The binder covers a patch of β-strands and adjoining loops on an Arm DNA-binding domain-containing protein from Flavobacteriaceae. This surface is rich in lysine, arginine and serine, with a few aromatic, aliphatic and acidic side chains among them.

Target sequence: MKTNQTFTVIFFTRKSRSVQNLLSIYVRITILGKRAEISLKRKIDAGQWDCIKGRGKGRSEEIRNLNAYLDQVQAKLLQCHSQLVHEDKIVSSNAIKTRFLGEDEVSRTLMDLELATKNGTKS

The binder is a nanobody (VHH) of 116 residues, starting from: QLQLVESGGGLVQAGGSMRLSCAASGSISDSIIGWHRQAPGKQRELVAAISDFGTNYDDSVKGRFTISRDNTKNTVYLQMNSLKVEDTAVYYCAREPEDYGGPFYWGQGTQVTVSS

In silico complex, binder last:
Amino acid sequence: MKTNQTFTVIFFTRKSRSVQNLLSIYVRITILGKRAEISLKRKIDAGQWDCIKGRGKGRSEEIRNLNAYLDQVQAKLLQCHSQLVHEDKIVSSNAIKTRFLGEDEVSRTLMDLELATKNGTKS
Amino acid sequence: QLQLVESGGGLVQAGGSMRLSCAASGSISDSIIGWHRQAPGKQRELVAAISDFGTNYDDSVKGRFTISRDNTKNTVYLQMNSLKVEDTAVYYCAREPEDYGGPFYWGQGTQVTVSS
Repeated sequence: MKTNQTFTVIFFTRKSRSVQNLLSIYVRITILGKRAEISLKRKIDAGQWDCIKGRGKGRSEEIRNLNAYLDQVQAKLLQCHSQLVHEDKIVSSNAIKTRFLGEDEVSRTLMDLELATKNGTKS
Repeated sequence: QLQLVESGGGLVQAGGSMRLSCAASGSISDSIIGWHRQAPGKQRELVAAISDFGTNYDDSVKGRFTISRDNTKNTVYLQMNSLKVEDTAVYYCAREPEDYGGPFYWGQGTQVTVSS
């Protein structure tokens, strides 16, 4: 079953209104035709962005670091989707965004439990 | 919320120089900060802008104005050389918002008057 085809993650950009050729990077989460967008608070020169791949062009350290970050964002969004499915919750683009940003009750609870587990472990 | 305070304006003769400063209440290292100006009877226009990734200048000021910043002082500067009477305006410091399409954050403005 190809359930991941109803859930997509696309990185895109929008032009700065002040600085020519400067792009701000966003991620769009789409599930069942509904979209949510998140500013990644990262910027890149327009000549360095591949809009088809949704990644930075080239092999400079700056670009490799950006692309590694975008990969991490994508992986975390996929993880948030999987978590919501496992928890038998409504899986919407807004729910995934909220989990990703750490703004929902489950994310706060998991953080509290992880801290309590680390404080209680043998070491 | 970031607050911006302009200073350095005043009266100067044509051909003269002046440096404007824009002090921010917080970090500017991830911001796009610009100088805009509004001449009497005209709309506010972008003069110059700076970010980590580059600068931009209006064609009317290229070669005469230089925007720079000092991230340790959270300050953006506009060095204005070879001033002309038509550069007379209120100059505003502004930050481009992170939310696309949102309003810029503006300072109070500083008057620059160039006399012939």

Residues are numbered sequentially along each chain, not by an antibody scheme. Every structure here, like every gain, loss or unchanged result, is a computed estimate rather than a measurement. Each step alters the best design so far, called the incumbent, and is compared with it. The first incumbent is the starting design, which has no reliable placement on the target.

Step 1, E98D in CDR3, gives a better predicted binder, which becomes the incumbent. The nanobody now takes a defined position, with its Asp98 making a backbone hydrogen bond to target Tyr26 and resting against target Lys41. The change keeps the negative charge and removes one methylene, so the shorter side chain may simply fit better beside the lysine.

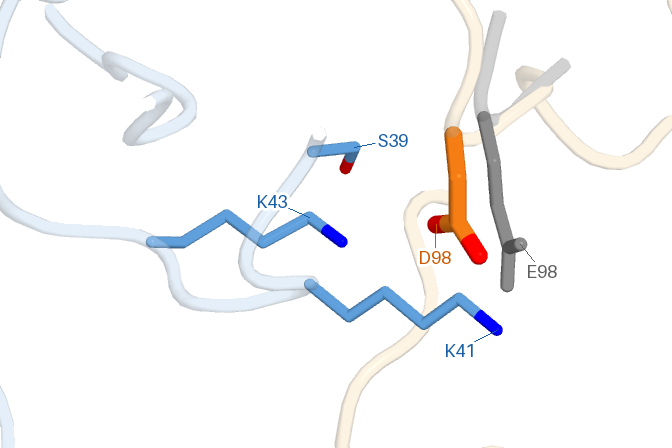
E98D near target Ser39, Lys41 and Lys43, with the old side chain in gray, the new one in orange and target residues in blue. The close-ups each come from a single predicted structure, whose polar contacts are dashed; the description keeps to bonds found in a majority of the models.

Step 2 combines N56I+E96K, in CDR2 and CDR3, and is predicted to destabilize the complex greatly. In the incumbent, binder Asn56 hydrogen-bonds to the backbone of target Ser18, while binder Glu96 bonds to target Ser16 and Ser18 and the backbone of Arg17 and Ser18. The variant cannot be placed reliably. Isoleucine has no polar group and lysine reverses the charge, so either could undo the hold on this loop.

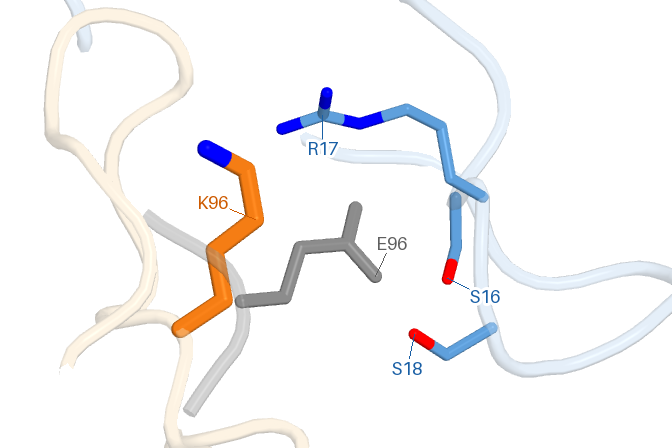
E96K beside target Ser16, Arg17 and Ser18, overlaid on the incumbent's pose.

In step 3, D30S+D98Y makes a far poorer predicted binder. Binder Asp30, in CDR1, has a backbone hydrogen bond to target Lys43, and binder Asp98 lies against target Lys41. With both replaced, no clear binding arrangement emerges. Removing two acids near these lysines is a plausible cause, as is the bulk of tyrosine.

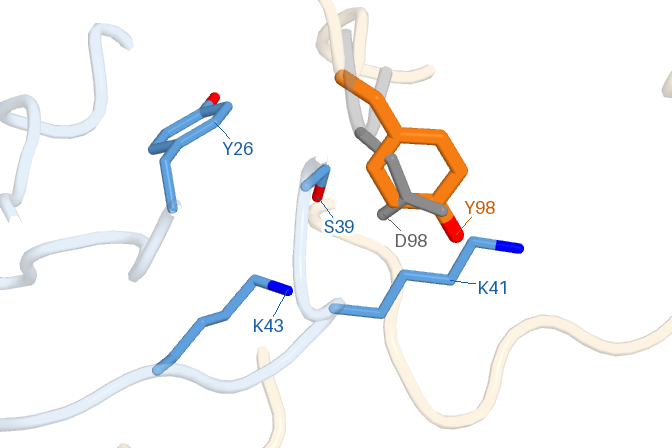
D98Y with target Tyr26, Ser39, Lys41 and Lys43.

G102L+F104L, step 4, is predicted to destabilize the complex severely. Both CDR3 residues normally meet target Arg17, Gly102 through a backbone hydrogen bond and Phe104 through packing, and the variant's position is uncertain. Leucine may restrict a backbone shape that glycine allows, and it lacks the flat face that phenylalanine can offer an arginine.

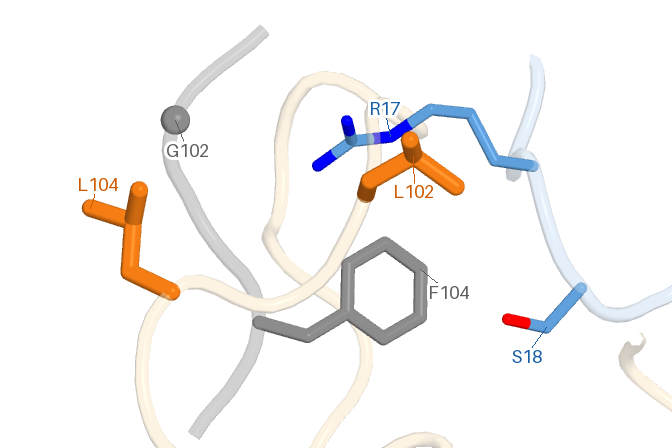
G102L+F104L near target Arg17 and Ser18, overlaid on the incumbent's pose.

Step 5 tries I32W+F104Q and yields a much poorer predicted binder. In the incumbent, Ile32 of CDR1 nestles against target Leu22 and Lys43. Tryptophan may be too large there, while glutamine at binder position 104 takes the ring away from target Arg17. No dependable model of the complex remains to show what either new residue does.

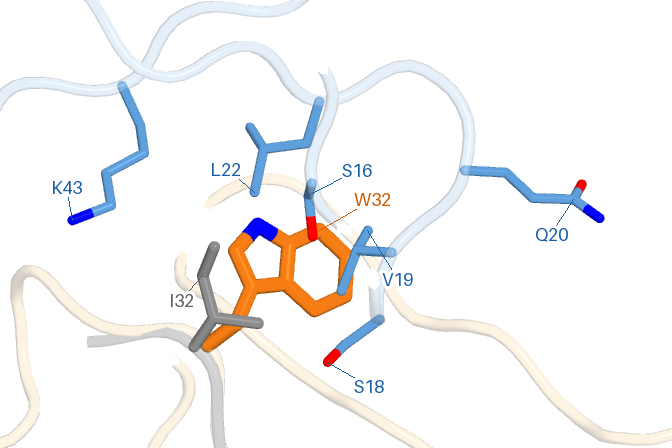
I32W among target Ser18, Val19, Leu22 and Lys43, overlaid on the incumbent's pose.

With N56D+F104V, step 6 is also predicted to be strongly destabilizing, and the nanobody has no settled position. Aspartate cannot donate a side-chain hydrogen bond as binder Asn56 can, which may matter at the backbone of target Ser18. Valine offers target Arg17 much less surface than binder Phe104 does.

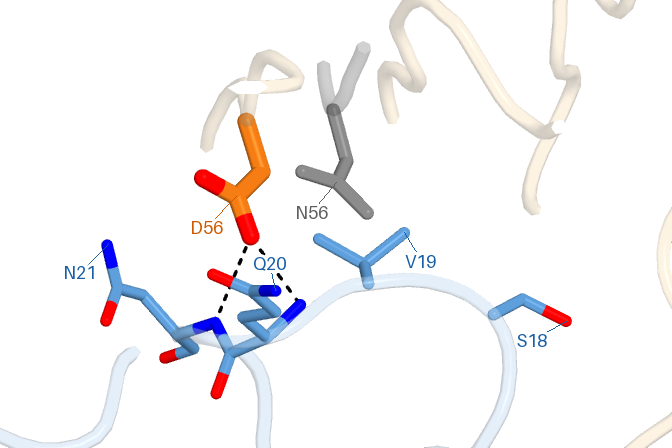
N56D next to target Ser18, Val19, Gln20 and Asn21.

Step 7, Y100G+F104I, produces a far poorer predicted binder. CDR3 gives up two rings at once: Tyr100, which lies against target Arg14 and Tyr26, and Phe104, which lies against target Arg17. The binding geometry becomes unclear, probably because glycine and isoleucine cannot replace that aromatic packing.

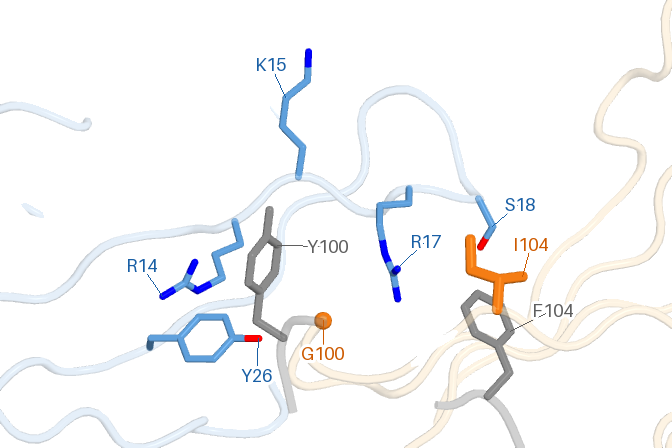
Y100G+F104I with target Arg14, Arg17 and Tyr26.

Step 8 makes the single change I32Y, which is predicted to destabilize the complex. The compact isoleucine that contacts target Leu22 and Lys43 gives way to a ring, and the model no longer locates the nanobody with confidence. Together with step 5, this suggests little room for an aromatic residue here.

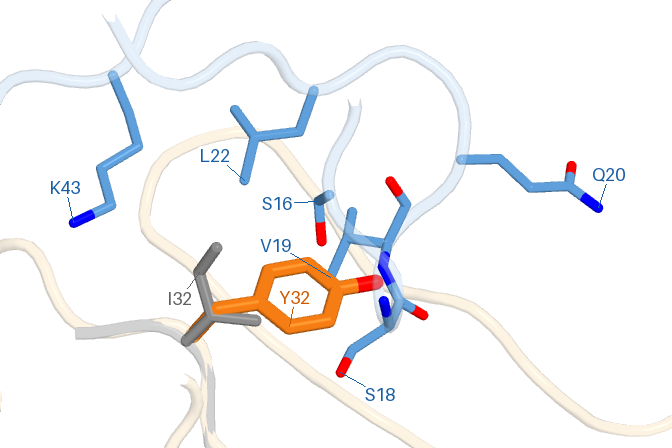
I32Y among target Ser18, Val19, Leu22 and Lys43, overlaid on the incumbent's pose.

F104E alone, in step 9, gives a much poorer predicted binder. Glutamate could in principle pair with target Arg17, yet no trustworthy arrangement results. This step isolates binder position 104, and it suggests that the phenyl ring suits this arginine better than an opposite charge does. The incumbent still carries only E98D.

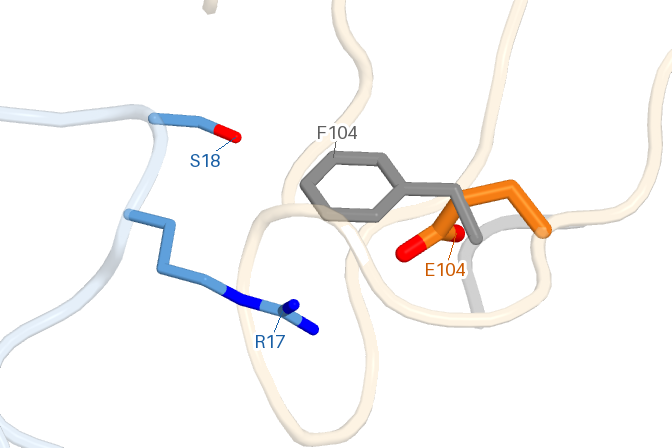
F104E near target Arg17 and Ser18, overlaid on the incumbent's pose.

Step 10, G54K in CDR2, is predicted to stabilize the complex greatly and is carried forward. Where glycine only grazes target Val19, lysine lies along target Val19, Asn21, Leu22 and Asp45 and forms a salt bridge with that aspartate. Its hydrocarbon stem and charged tip appear well matched to a nonpolar patch with an acid at its edge. Elsewhere, binder Phe53 gains contact with target Asp45, and binder Tyr100 gains a hydrogen bond to target Glu37.

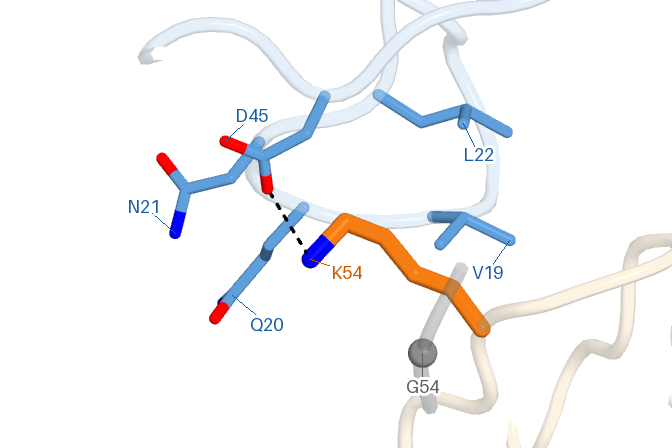
G54K with target Val19, Asn21, Leu22 and Asp45.

In step 11, I32V+K54G is a far poorer predicted binder. Binder Val32 still reaches target Lys43 but not Leu22, and Gly54 gives up the lysine's packing and salt bridge. The binder's new Phe53 and Tyr100 contacts disappear too. Binder Asp98 gains a backbone hydrogen bond to target Ser39 but loses the salt bridge to target Lys41 that it has in this incumbent. Step 10 suggests that removing the lysine explains much of the drop.

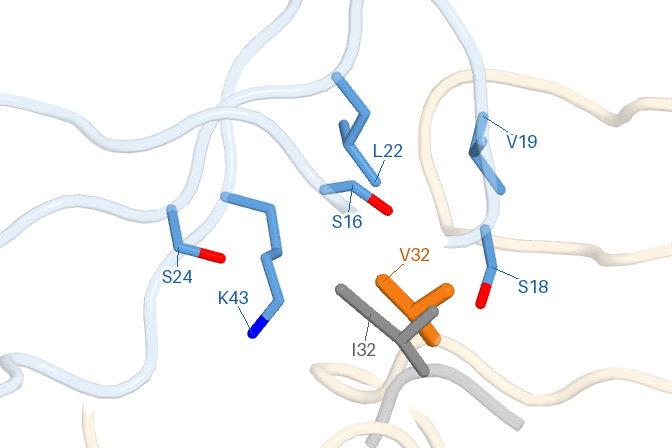
I32V near target Val19, Leu22, Ser24 and Lys43.

Step 12 pairs S51D+E96Y and is predicted to destabilize the complex heavily, leaving its geometry unresolved. Ser51 in CDR2 only brushes target Val19 and Leu22, but a charge may be costly near those nonpolar residues. Tyrosine, meanwhile, is unlikely to reproduce the hydrogen bonds from binder Glu96 to target Ser16, Arg17 and Ser18.

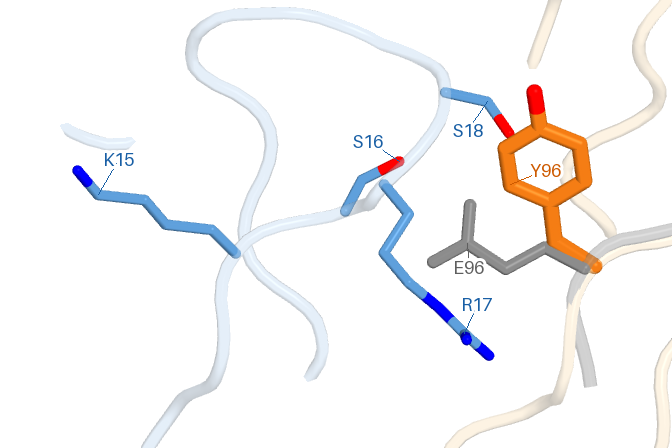
E96Y beside target Lys15, Ser16, Arg17 and Ser18, overlaid on the incumbent's pose.

Y100F, step 13, leaves predicted binding about the same, and the incumbent stays. Phenylalanine keeps the contacts with target Phe12, Arg14 and Tyr26, and touches target Glu37 without hydrogen-bonding to it. The ring therefore seems to matter more than the hydroxyl.

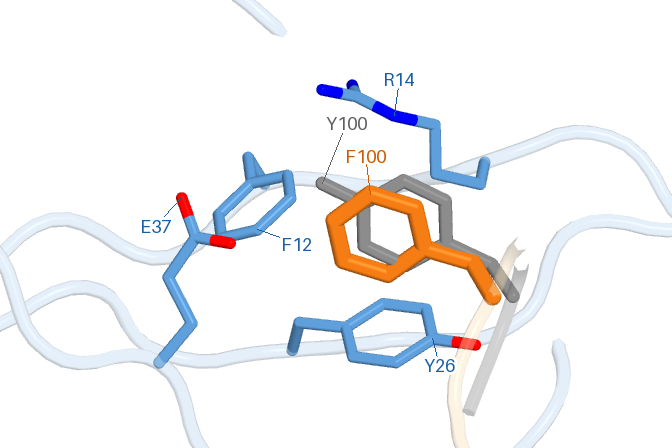
Y100F with target Phe12, Arg14, Tyr26 and Glu37.

Step 14, I50V+D99Q, is predicted to be roughly neutral and is not kept. Before and after, binder position 50 in CDR2 makes only glancing contact with target Val19, as does position 99 in CDR3 with target Tyr26. Such peripheral sites appear to tolerate modest changes.

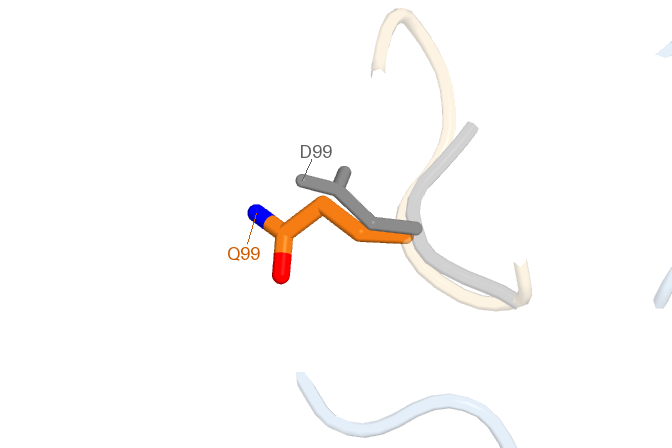
D99Q, with no target residue close enough to be drawn.

Step 15 introduces D98M and gives a poorer predicted binder. Methionine retains the backbone hydrogen bond to target Tyr26 and still leans on target Lys41, but it cannot form the salt bridge. This points to a contribution from the aspartate's charge beyond its packing.

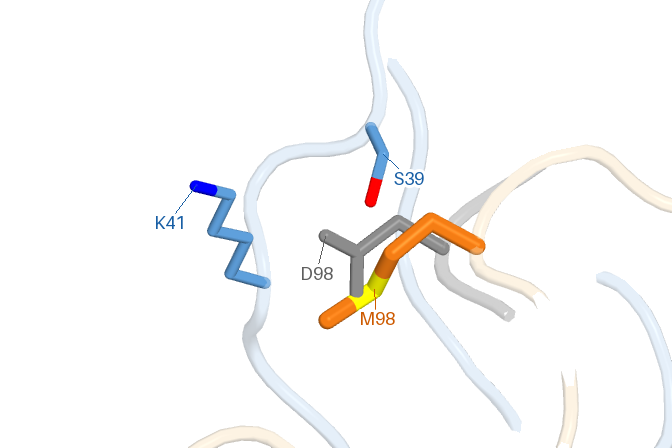
D98M near target Ser39 and Lys41.

In step 16, N56S+G101D is predicted to stabilize the complex, and both changes enter the incumbent. Binder Ser56 keeps the hydrogen bond to the backbone of target Ser18 and adds one to that of Gln20. It no longer contacts target Val19, which binder Ala49 now meets. Binder Phe53 and Lys54 lose their packing against target Asp45, though the salt bridge survives. Asp101 in CDR3, like the glycine before it, hardly reaches target Arg17. A closer fit by serine could explain the gain, but the added negative charge may also help, and the two are not separated.

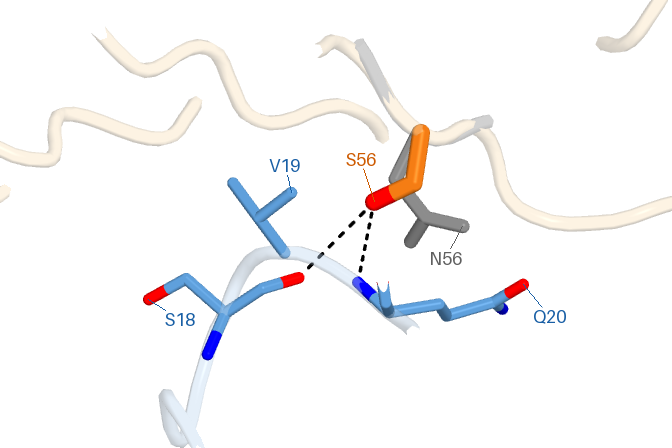
N56S beside target Ser18, Val19 and Gln20.

S51Q+D99Y, step 17, is a poorer predicted binder. Both positions move from marginal to direct contact: binder Gln51 meets target Leu22 and Lys43, and binder Tyr99 lies on target Ile38 and Ser39 and hydrogen-bonds to the backbone of Glu37. Binder Asp98 and Tyr100 add backbone hydrogen bonds to target Ser39 and Tyr26, respectively. However, binder Ala49 leaves target Val19, and binder Ser56 loses its bond to target Ser18 and its packing with Gln20. The losses along this loop may outweigh the additions.

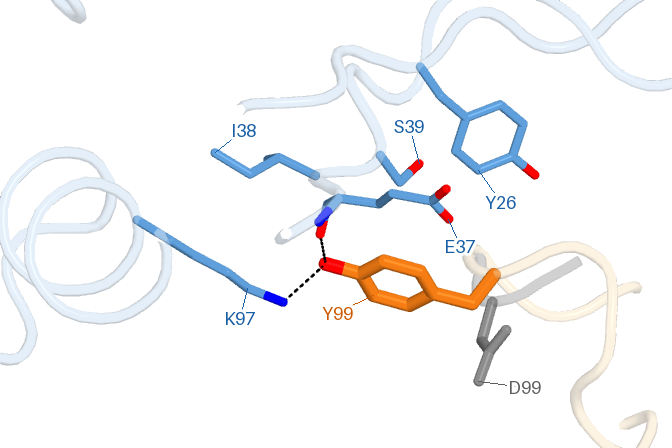
D99Y with target Tyr26, Glu37, Ile38 and Ser39.

Step 18, D98G+Y100F, is predicted to destabilize the complex sharply. Binder Gly98 keeps the backbone bond to target Tyr26 but loses both the packing and the salt bridge with target Lys41. Binder Phe100 keeps the ring contacts without the hydrogen bond to target Glu37. Since Y100F alone is neutral in an earlier incumbent, D98G is the likelier cause, although the two losses may compound.

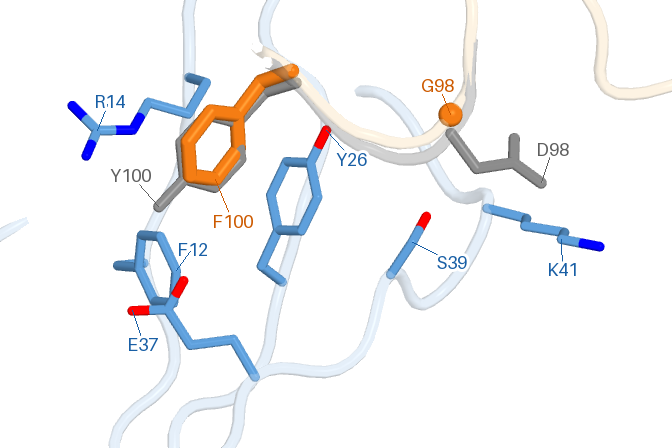
D98G+Y100F with target Phe12, Arg14, Tyr26, Glu37 and Lys41.

Step 19 applies K54G+S56N and gives a far poorer predicted binder. Glycine forfeits the salt bridge to target Asp45 and the close packing against Val19 and Leu22. Asparagine bonds to the backbone of target Ser18 but not Gln20, and binder Ala49 loses target Val19. The result agrees with steps 10 and 16, though it does not divide the cost between the changes.

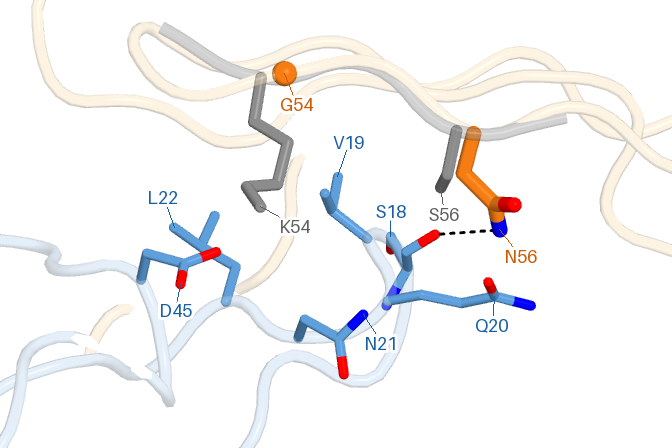
K54G+S56N near target Ser18, Val19, Gln20, Leu22 and Asp45.

The best design overall is the incumbent from step 16, carrying G54K+N56S+E98D+G101D. It is a far better predicted binder than the start, and its interface is modelled with confidence.

Final sequence: QLQLVESGGGLVQAGGSMRLSCAASGSISDSIIGWHRQAPGKQRELVAAISDFKTSYDDSVKGRFTISRDNTKNTVYLQMNSLKVEDTAVYYCAREPDDYDGPFYWGQGTQVTVSS

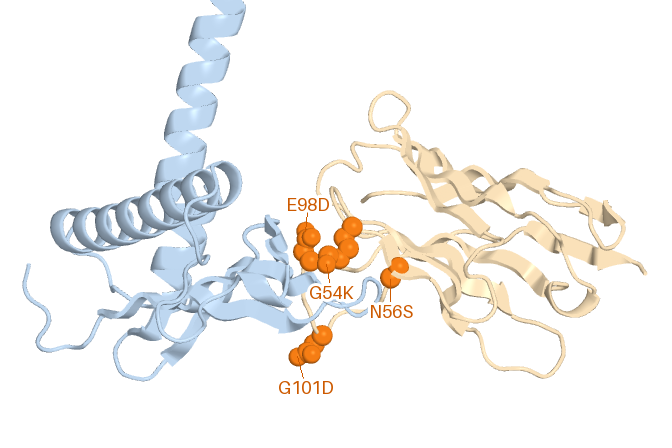
The whole final complex, with the target in pale blue, the binder in pale orange and the side chains that differ from the start as orange spheres.

The predictions favor a binder that holds the target loop from Ser16 to Gln20 with both CDR2 and CDR3. Binder Glu96 supplies hydrogen bonds to the loop's serines and backbone, and a small polar residue at binder position 56, here serine, bonds to the backbone further along. Target Arg17 is met by binder Pro97, the backbone of Gly102 and the ring of Phe104, while binder Leu46 and Ala49 rest against target Ser18.

Around that loop, the predictions favor matched charges and well-sized nonpolar groups. On the binder, that means lysine at 54 to cross target Val19 and Leu22 and reach Asp45, aspartate at 98 for target Lys41, and tyrosine or phenylalanine at 100 for target Phe12, Arg14 and Tyr26. Binder Ile32 and Phe53 cover target Leu22 and Lys43, with binder Asp30 alongside.

The changes to avoid in the binder are a bulky aromatic at 32, glycine at 54, an uncharged residue at 98 and loss of the ring at 104. Replacing Glu96 or Ser51 also looks unfavorable, though only paired changes support this. Binder positions 50 and 99 accept modest changes, but extra contacts at the edge are not predicted to help when they come with a looser hold on the target loop.